Student: The target is a lysozyme inhibitor LprI family protein from Collimonas sp.

Target sequence: MFKVGVAVVIAVLFFHANSFADDGKSFTKQFYICEKKADAVTPEILDCVSQEFTKQDVRLNKAYRDLLSKLPQEKAEELRKVQRAWLGYVQAKCSFLYDGHELSGQEDRVAANYCSIQERAERATDLELLSNRF

Starting minibinder: DDFIEFLASIAGSDDGEELLLAITAKLYALLRLLERQLDEAEKALKKSGGKDKKLKKIIKRLKKRVKQVMKELNEVQEAWLEMWDDDDD

A model of the two together, with the target as the first chain:
């Protein structure tokens, strides 16, 4: 019950959180290979998330820089305001998830770490798509 | 505070991008360490029947440190945004 139940719940929550992002377009192939090897073991899943965070963070910053370079000055200034609002939102949301559920420390930690890479991947995709239009 | 000023100094340097990436990697390495310690402390608390006050105090301190590292990771991201604020070059 305890170890098996915890592993199953974490795996289900982790995969469910990944389902609508797990259409094969949000994270790198290396993340999914890593996640499969982790086999629902929380510390190993978090190692996978850590490695993906670095990749998505670099991706996000490149997408932002590229889009800024294509925008006229007035639109670039608007984008800077949007990006800061986005960053504030992500910080508040992911921090909220960290202690959002009573007594379920592992689930909260997984959700909060996943939030960090998911929000970055989605934002990077948005910025990349916008960049293609300009 | 001192960390934000440090980051601003880094963002203004010639090697700013490389240094911000290194700081991010170091902060995430610290985050992983804290998360492993949390996992171990929470397992130990569960084995004790959830009543060990010393372990509860340790877990509370570790969670606070994790949230501080998460905040610092976002401050690094803010430094990235500030690096591009002067974009008329």
């Amino acid at each position: 019950m305890f170890k098996v139940g915890v592993a199953v719940v974490i795996a289900v929550l982790f995969f469910h959180a990944n389902s609508f992002a797990d259409d094969g377009k949000s994270f790198t192939k290396q993340f999914y290979i890593c996640e499969k090897k982790a086999d629902a073991v929380t510390p190993e899943i978090l190692d996978c998330v850590s490695q993906e965070f670095t990749k998505q963070d670099v991706r996000l910053n490149k997408a932002y820089r590229d889009l800024l370079s294509k925008l006229p000055q007035e639109k670039a200034e608007e984008l800077r305001k949007v990006q800061r609002a986005w960053l504030g939102y992500v910080q508040a949301k992911c921090s909220f998830l960290y202690d959002g559920h009573e007594l379920s420390g592992q689930e909260d930690r997984v959700a909060a770490n996943y939030c960090s890479i998911q929000e970055r991947a989605e934002r990077a995709t948005d910025l990349e798509l916008l960049s293609n239009r300009f | 505070d001192d960390f934000i000023e440090f980051l601003a100094s880094i963002a203004g340097s010639d090697d700013g991008e490389e240094l911000l990436l290194a700081i991010t990697a170091k902060l995430y390495a610290l985050l992983r360490l804290l998360e492993r310690q949390l996992d171990e402390a929470e397992k130990a608390l569960k084995k004790s029947g959830g009543k060990d006050k010393k372990l509860k105090k340790i877990i509370k301190r570790l969670k606070k440190r994790v949230k501080q590292v998460m905040k610092e990771l976002n401050e690094v991201q803010e430094a990235w945004l500030e690096m591009w604020d002067d974009d008329d070059d």

Tutor: All the structures and binding effects we discuss are computed predictions, not measurements.

Student: The first candidate changes the binder by K67H+E78L+W80Q. How does it fare?

Tutor: Originally, K67 touches target Y98 and forms a salt bridge with D99, E78 pairs with target R84 and touches L87, and W80 rests on target N61. The trio is a predicted gain and is carried forward. H67 meets target S95 and hydrogen-bonds to D99, L78 stays against target L87, and Q80 only grazes target N61. Leucine may suit its nonpolar neighbor better than glutamate, but no replacement can be credited separately.

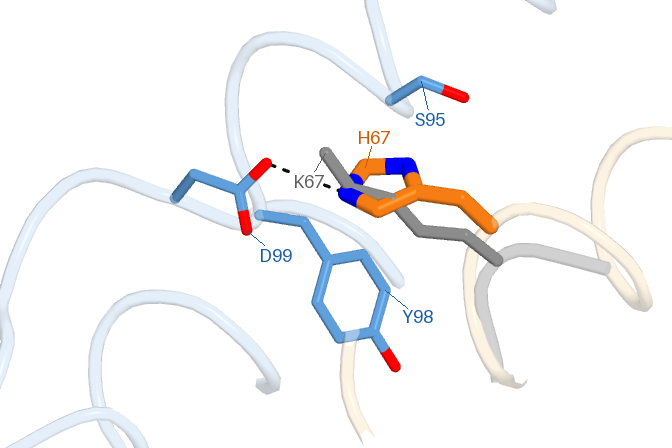
K67H near target S95, Y98 and D99, with the old side chain gray, the new one orange and target residues blue. Each close-up shows one of several predicted models, with close polar atoms joined by dashes; the text follows the consensus of the predictions, so the two can differ.

Student: What about E17Q+L31G+D85N?

Tutor: Binder E17 forms a salt bridge with target R65, L31 brushes target Y98 and N113, and D85 pairs with target R80 and R84. The prediction hardly moves, so the best design so far stands. Q17 and G31 have no steady partners, while N85 hydrogen-bonds to target R80. Those salt bridges seem dispensable, though a new one between binder E35 and target R109 may compensate.

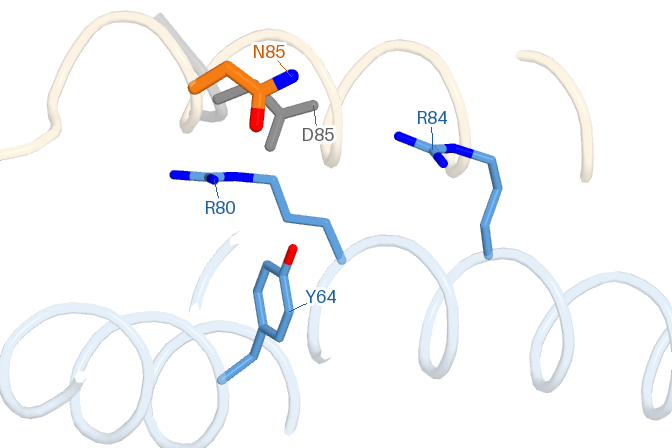
D85N with target Y64, R80 and R84.

Student: And R32K?

Tutor: Binder R32 pairs with target D47, touches L46 and S50, and hydrogen-bonds to the P43 backbone. The candidate comes out level in silico and is set aside. Lysine keeps the salt bridge and touches target P43, so either positive side chain probably serves.

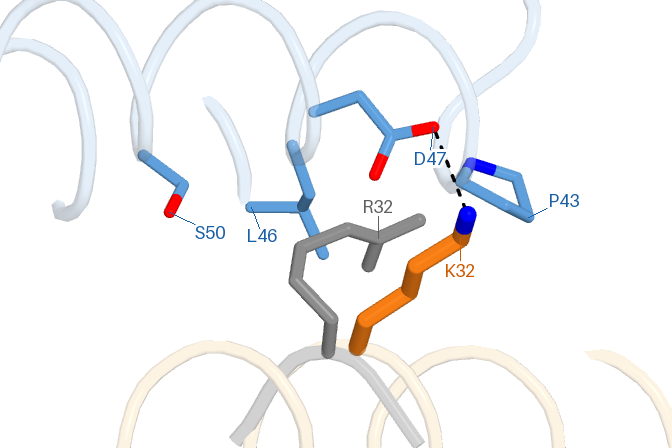
R32K among target P43, L46, D47 and S50.

Student: What does L81I do?

Tutor: L81, in the binder's third helix, lies against target Y64 and Q83. By the model, this candidate is more likely to bind, and it becomes the best design so far. I81 keeps both neighbors, reaches target L87 and adds a backbone hydrogen bond with Y64. Isoleucine branches closer to the backbone, which may fit this patch more snugly.

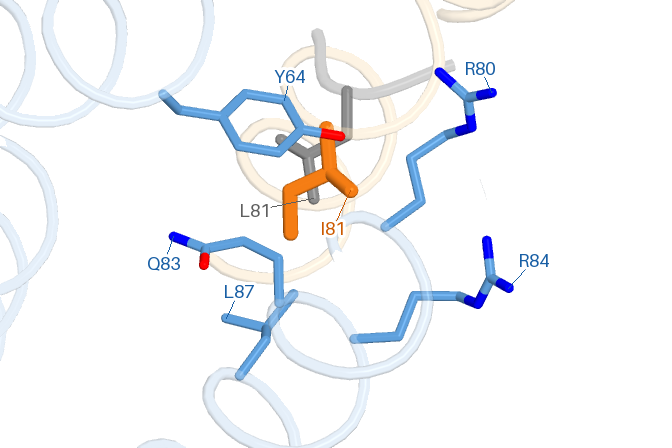
L81I beside target Y64, Q83 and L87.

Student: What happens with I81D?

Tutor: It exchanges the isoleucine lying among target Y64, Q83 and L87 for aspartate. The result is a large predicted loss, so I81 stays. The model finds no reliable placement for this binder, leaving no new contacts to read. A likely cause is the cost of stripping water from a charged group where a hydrocarbon used to sit.

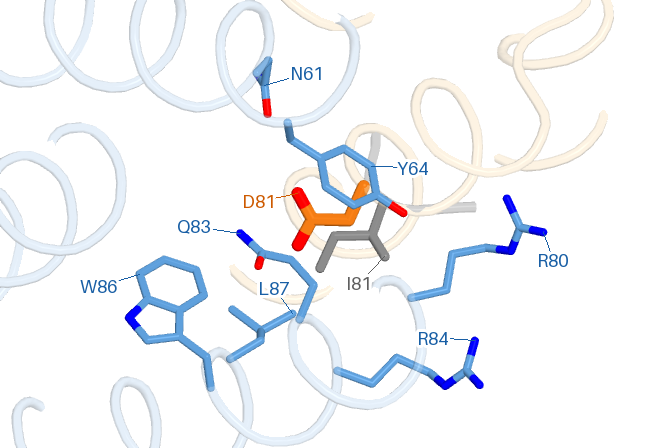
I81D laid onto the earlier design's pose, with target Y64, Q83 and L87.

Student: How about Y28L, in the second helix?

Tutor: Binder Y28 touches target S50 and F53 and hydrogen-bonds to N113. The calculation favors the replacement, and it is kept. L28 retains only the contact with target F53, while binder E35 gains contact with target L46 and a salt bridge to R109. Perhaps a smaller nonpolar group covers the phenylalanine well enough and lets the helix settle better.

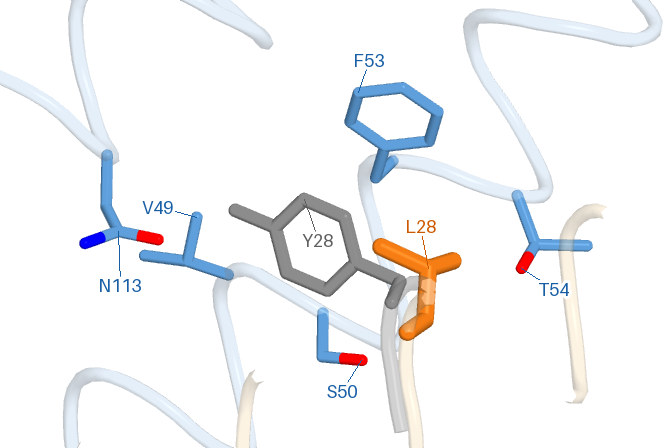
Y28L with target S50, F53 and N113.

Student: What comes of D39Y+M70Q+Q77S?

Tutor: Binder D39 touches target P43, hydrogen-bonds to Q106 and pairs with R109. M70 rests on target C94 and S95, and Q77 hydrogen-bonds to target N61 and touches L87. The calculation has no clear preference, so none is adopted. Y39 lies over target T42, P43 and Q106, Q70 skims target Y98 and N113, and S77 keeps target L87 while hydrogen-bonding to R120. New contacts may offset lost ones.

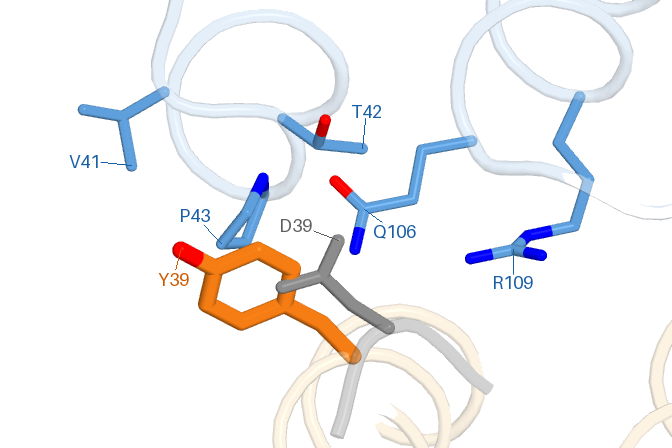
D39Y near target T42, P43, Q106 and R109.

Student: And H67M?

Tutor: Binder H67 contacts target S95, Y98 and D99, hydrogen-bonding to the last. Predicted binding is about the same, and histidine stays. Methionine keeps only target Y98, while binder N74 gains hydrogen bonds to target Q91 and R120, possibly making up the difference.

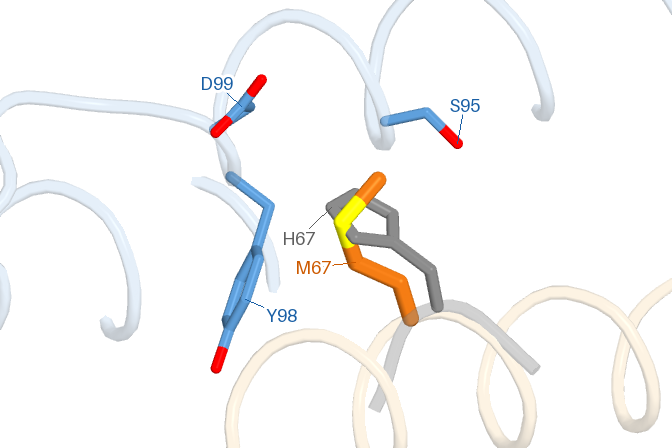
H67M beside target S95, Y98 and D99.

Student: What about D87E?

Tutor: D87 sits in the binder's tail without a steady target partner. The replacement is neutral in silico and is not kept. Glutamate finds no partner either, which probably explains the result.

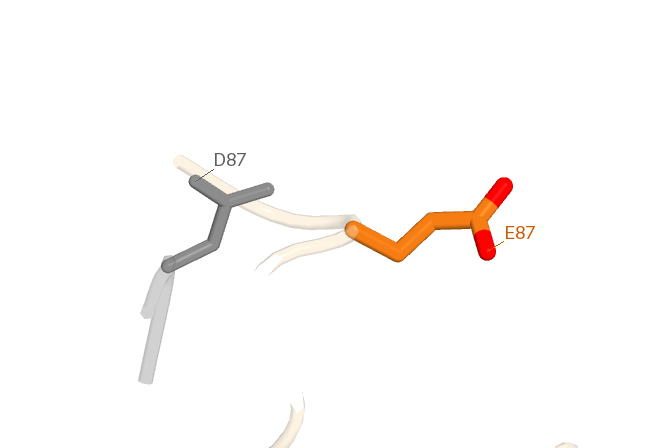
D87E, with the old binder laid onto the new pose and no target residue close enough to draw.

Student: How does Q77S do alone?

Tutor: Binder Q77 has its hydrogen bond to target N61 and its contact with L87. The candidate is about as likely to bind, by the model, so glutamine remains. Serine again touches target L87 and bonds to R120, suggesting that one polar link can substitute for the other.

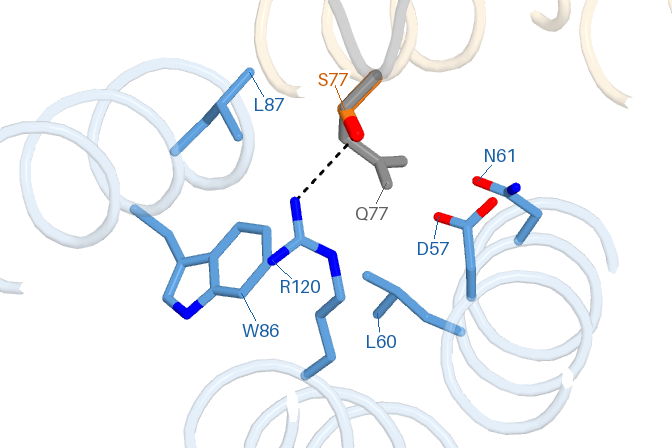
Q77S with target N61, L87 and R120.

Student: And D39Y alone?

Tutor: Binder D39 engages target P43, Q106 and R109. There is no clear predicted gain or loss, and aspartate stays. Tyrosine gives up the salt bridge and hydrogen bond but covers target T42, P43 and Q106, while binder R36 pairs with target E44. It looks like an even trade.

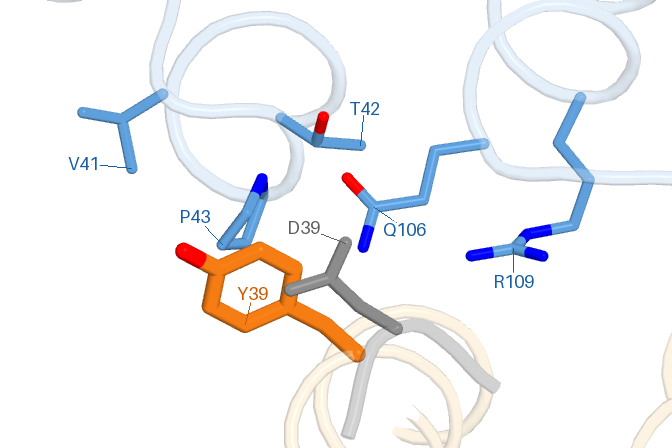
D39Y among target T42, P43, Q106 and R109.

Student: What does the charge reversal K71E do?

Tutor: Binder K71 only brushes target Q91. The prediction is essentially unchanged, so lysine is retained. Glutamate makes the same faint contact, so the position is probably too peripheral for its charge to matter.

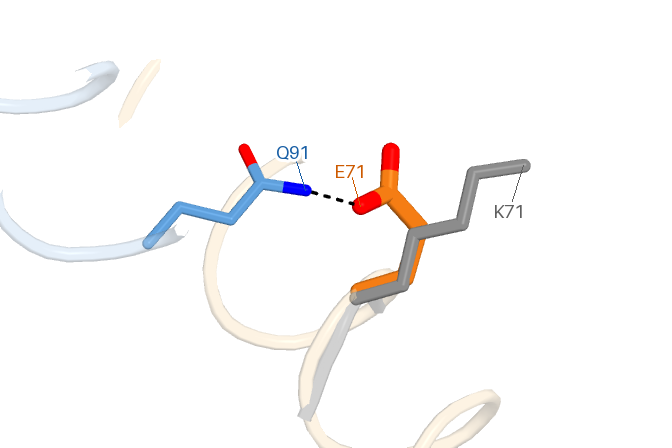
K71E next to target Q91.

Student: How about L45M?

Tutor: Binder L45 just reaches target L103. This candidate roughly ties in silico and is left behind. Methionine has no lasting target contact, so there seems to be little at stake here.

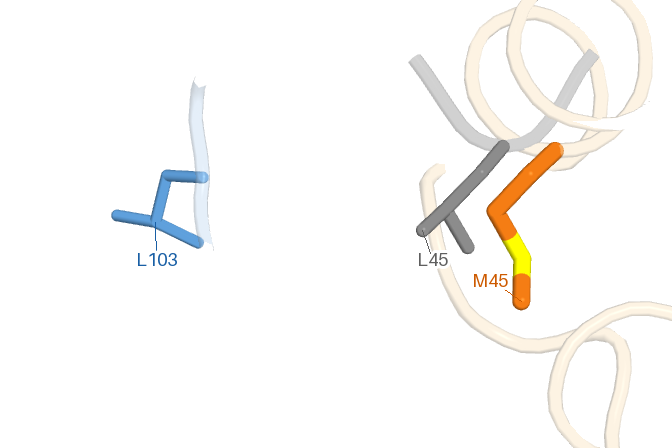
L45M near target L103.

Student: What happens with D39I+H67K+D89N?

Tutor: Binder D39 meets target P43, Q106 and R109, H67 meets target S95, Y98 and D99, and binder D89 has no steady partner. The calculation is indifferent, and the best design so far stands. I39 touches target T42 and P43, K67 keeps histidine's neighbors and restores the salt bridge to target D99, and binder N89 stays free. Position 67 appears tolerant, although opposing effects could be hidden.

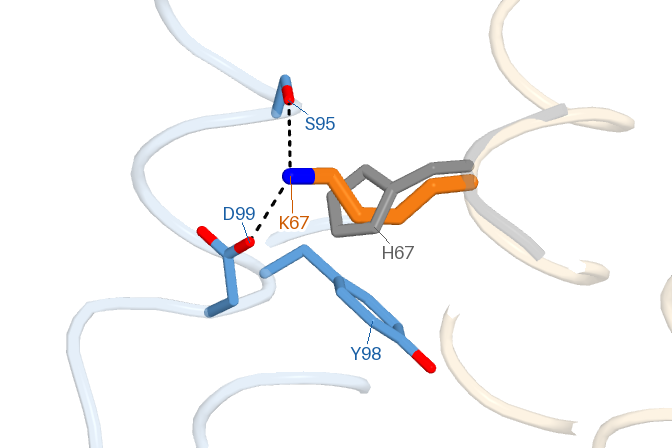
H67K with target S95, Y98 and D99.

Student: And L28K+L45R+V66I?

Tutor: Binder L28 rests on target F53, L45 grazes target L103, and V66 leans on target Y98. The candidate underperforms in silico and is dropped. K28 and I66 keep the same partners, and R45 skims target E102. Binder L21, T24 and R32 lose their close packing with target V58, F53 and D47, respectively. A charge beside target F53 may unsettle the second helix, but the replacements are not separated, so the cause is uncertain.

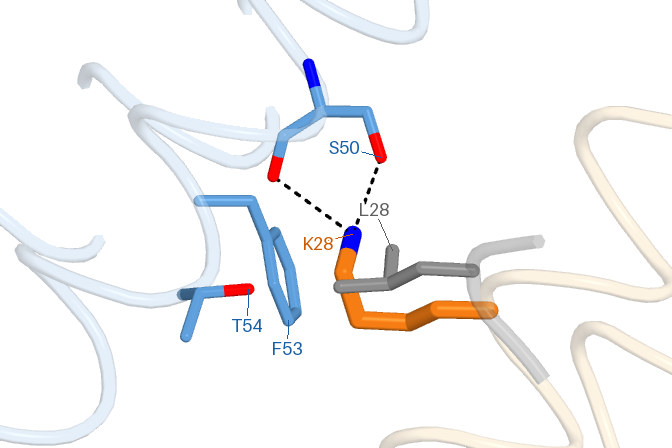
L28K beside target S50, F53 and T54.

Student: What about D85G?

Tutor: In the best design so far, binder D85 has only a glancing contact with target R80. Predicted binding holds steady, and the replacement is not taken up. Glycine makes a backbone hydrogen bond with that arginine, suggesting that the acidic side chain adds little.

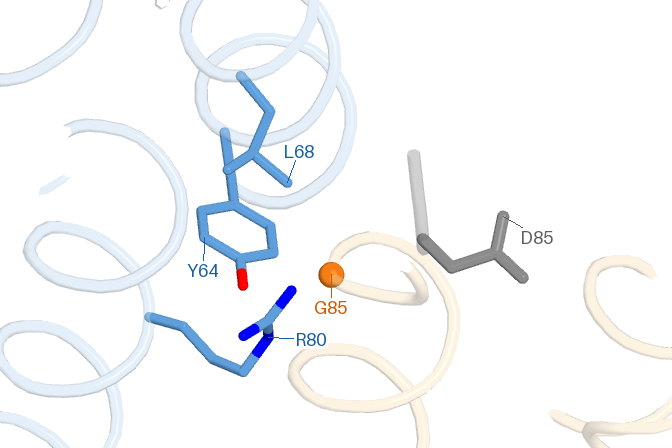
D85G with target Y64, L68 and R80.

Student: Which design is best overall?

Tutor: The one carrying Y28L+K67H+E78L+W80Q+L81I. By the model, it is far more likely to bind than the starting design, and its interface is predicted with confidence.

Final sequence: DDFIEFLASIAGSDDGEELLLAITAKLLALLRLLERQLDEAEKALKKSGGKDKKLKKIIKRLKKRVHQVMKELNEVQLAQIEMWDDDDD

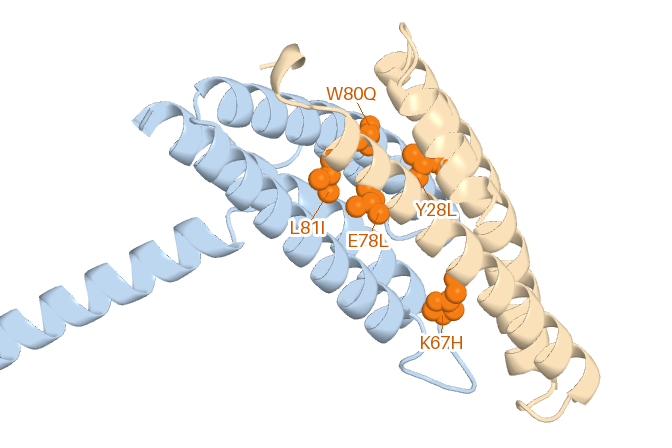
The whole final complex, with the target pale blue, the binder pale orange and side chains that differ from the start as orange spheres.

Student: So what does this target want from a binder?

Tutor: The predictions favor two helices presenting well-fitted nonpolar side chains. The clearest evidence is for isoleucine at binder position 81, against target Y64, Q83 and L87, and leucine at 28, against target F53. Binder T24 and L73 also cover that phenylalanine, L38 and V66 meet target Y98, and W84 lies on target Y64 and R65. Binder H67, L78 and Q80 are favored as a group.

Around these, the modelled interface matches charges: binder E35, D39 and E42 face target R109, and binder R32 and R36 face target D47. Some polar contacts look exchangeable, since binder position 32 accepts lysine, 39 tyrosine, 67 methionine and 77 serine. Single replacements at binder positions 45, 71, 85 and 87 make little predicted difference.

Above all, the predictions favor keeping aspartate out of binder position 81 and, less certainly, lysine out of position 28.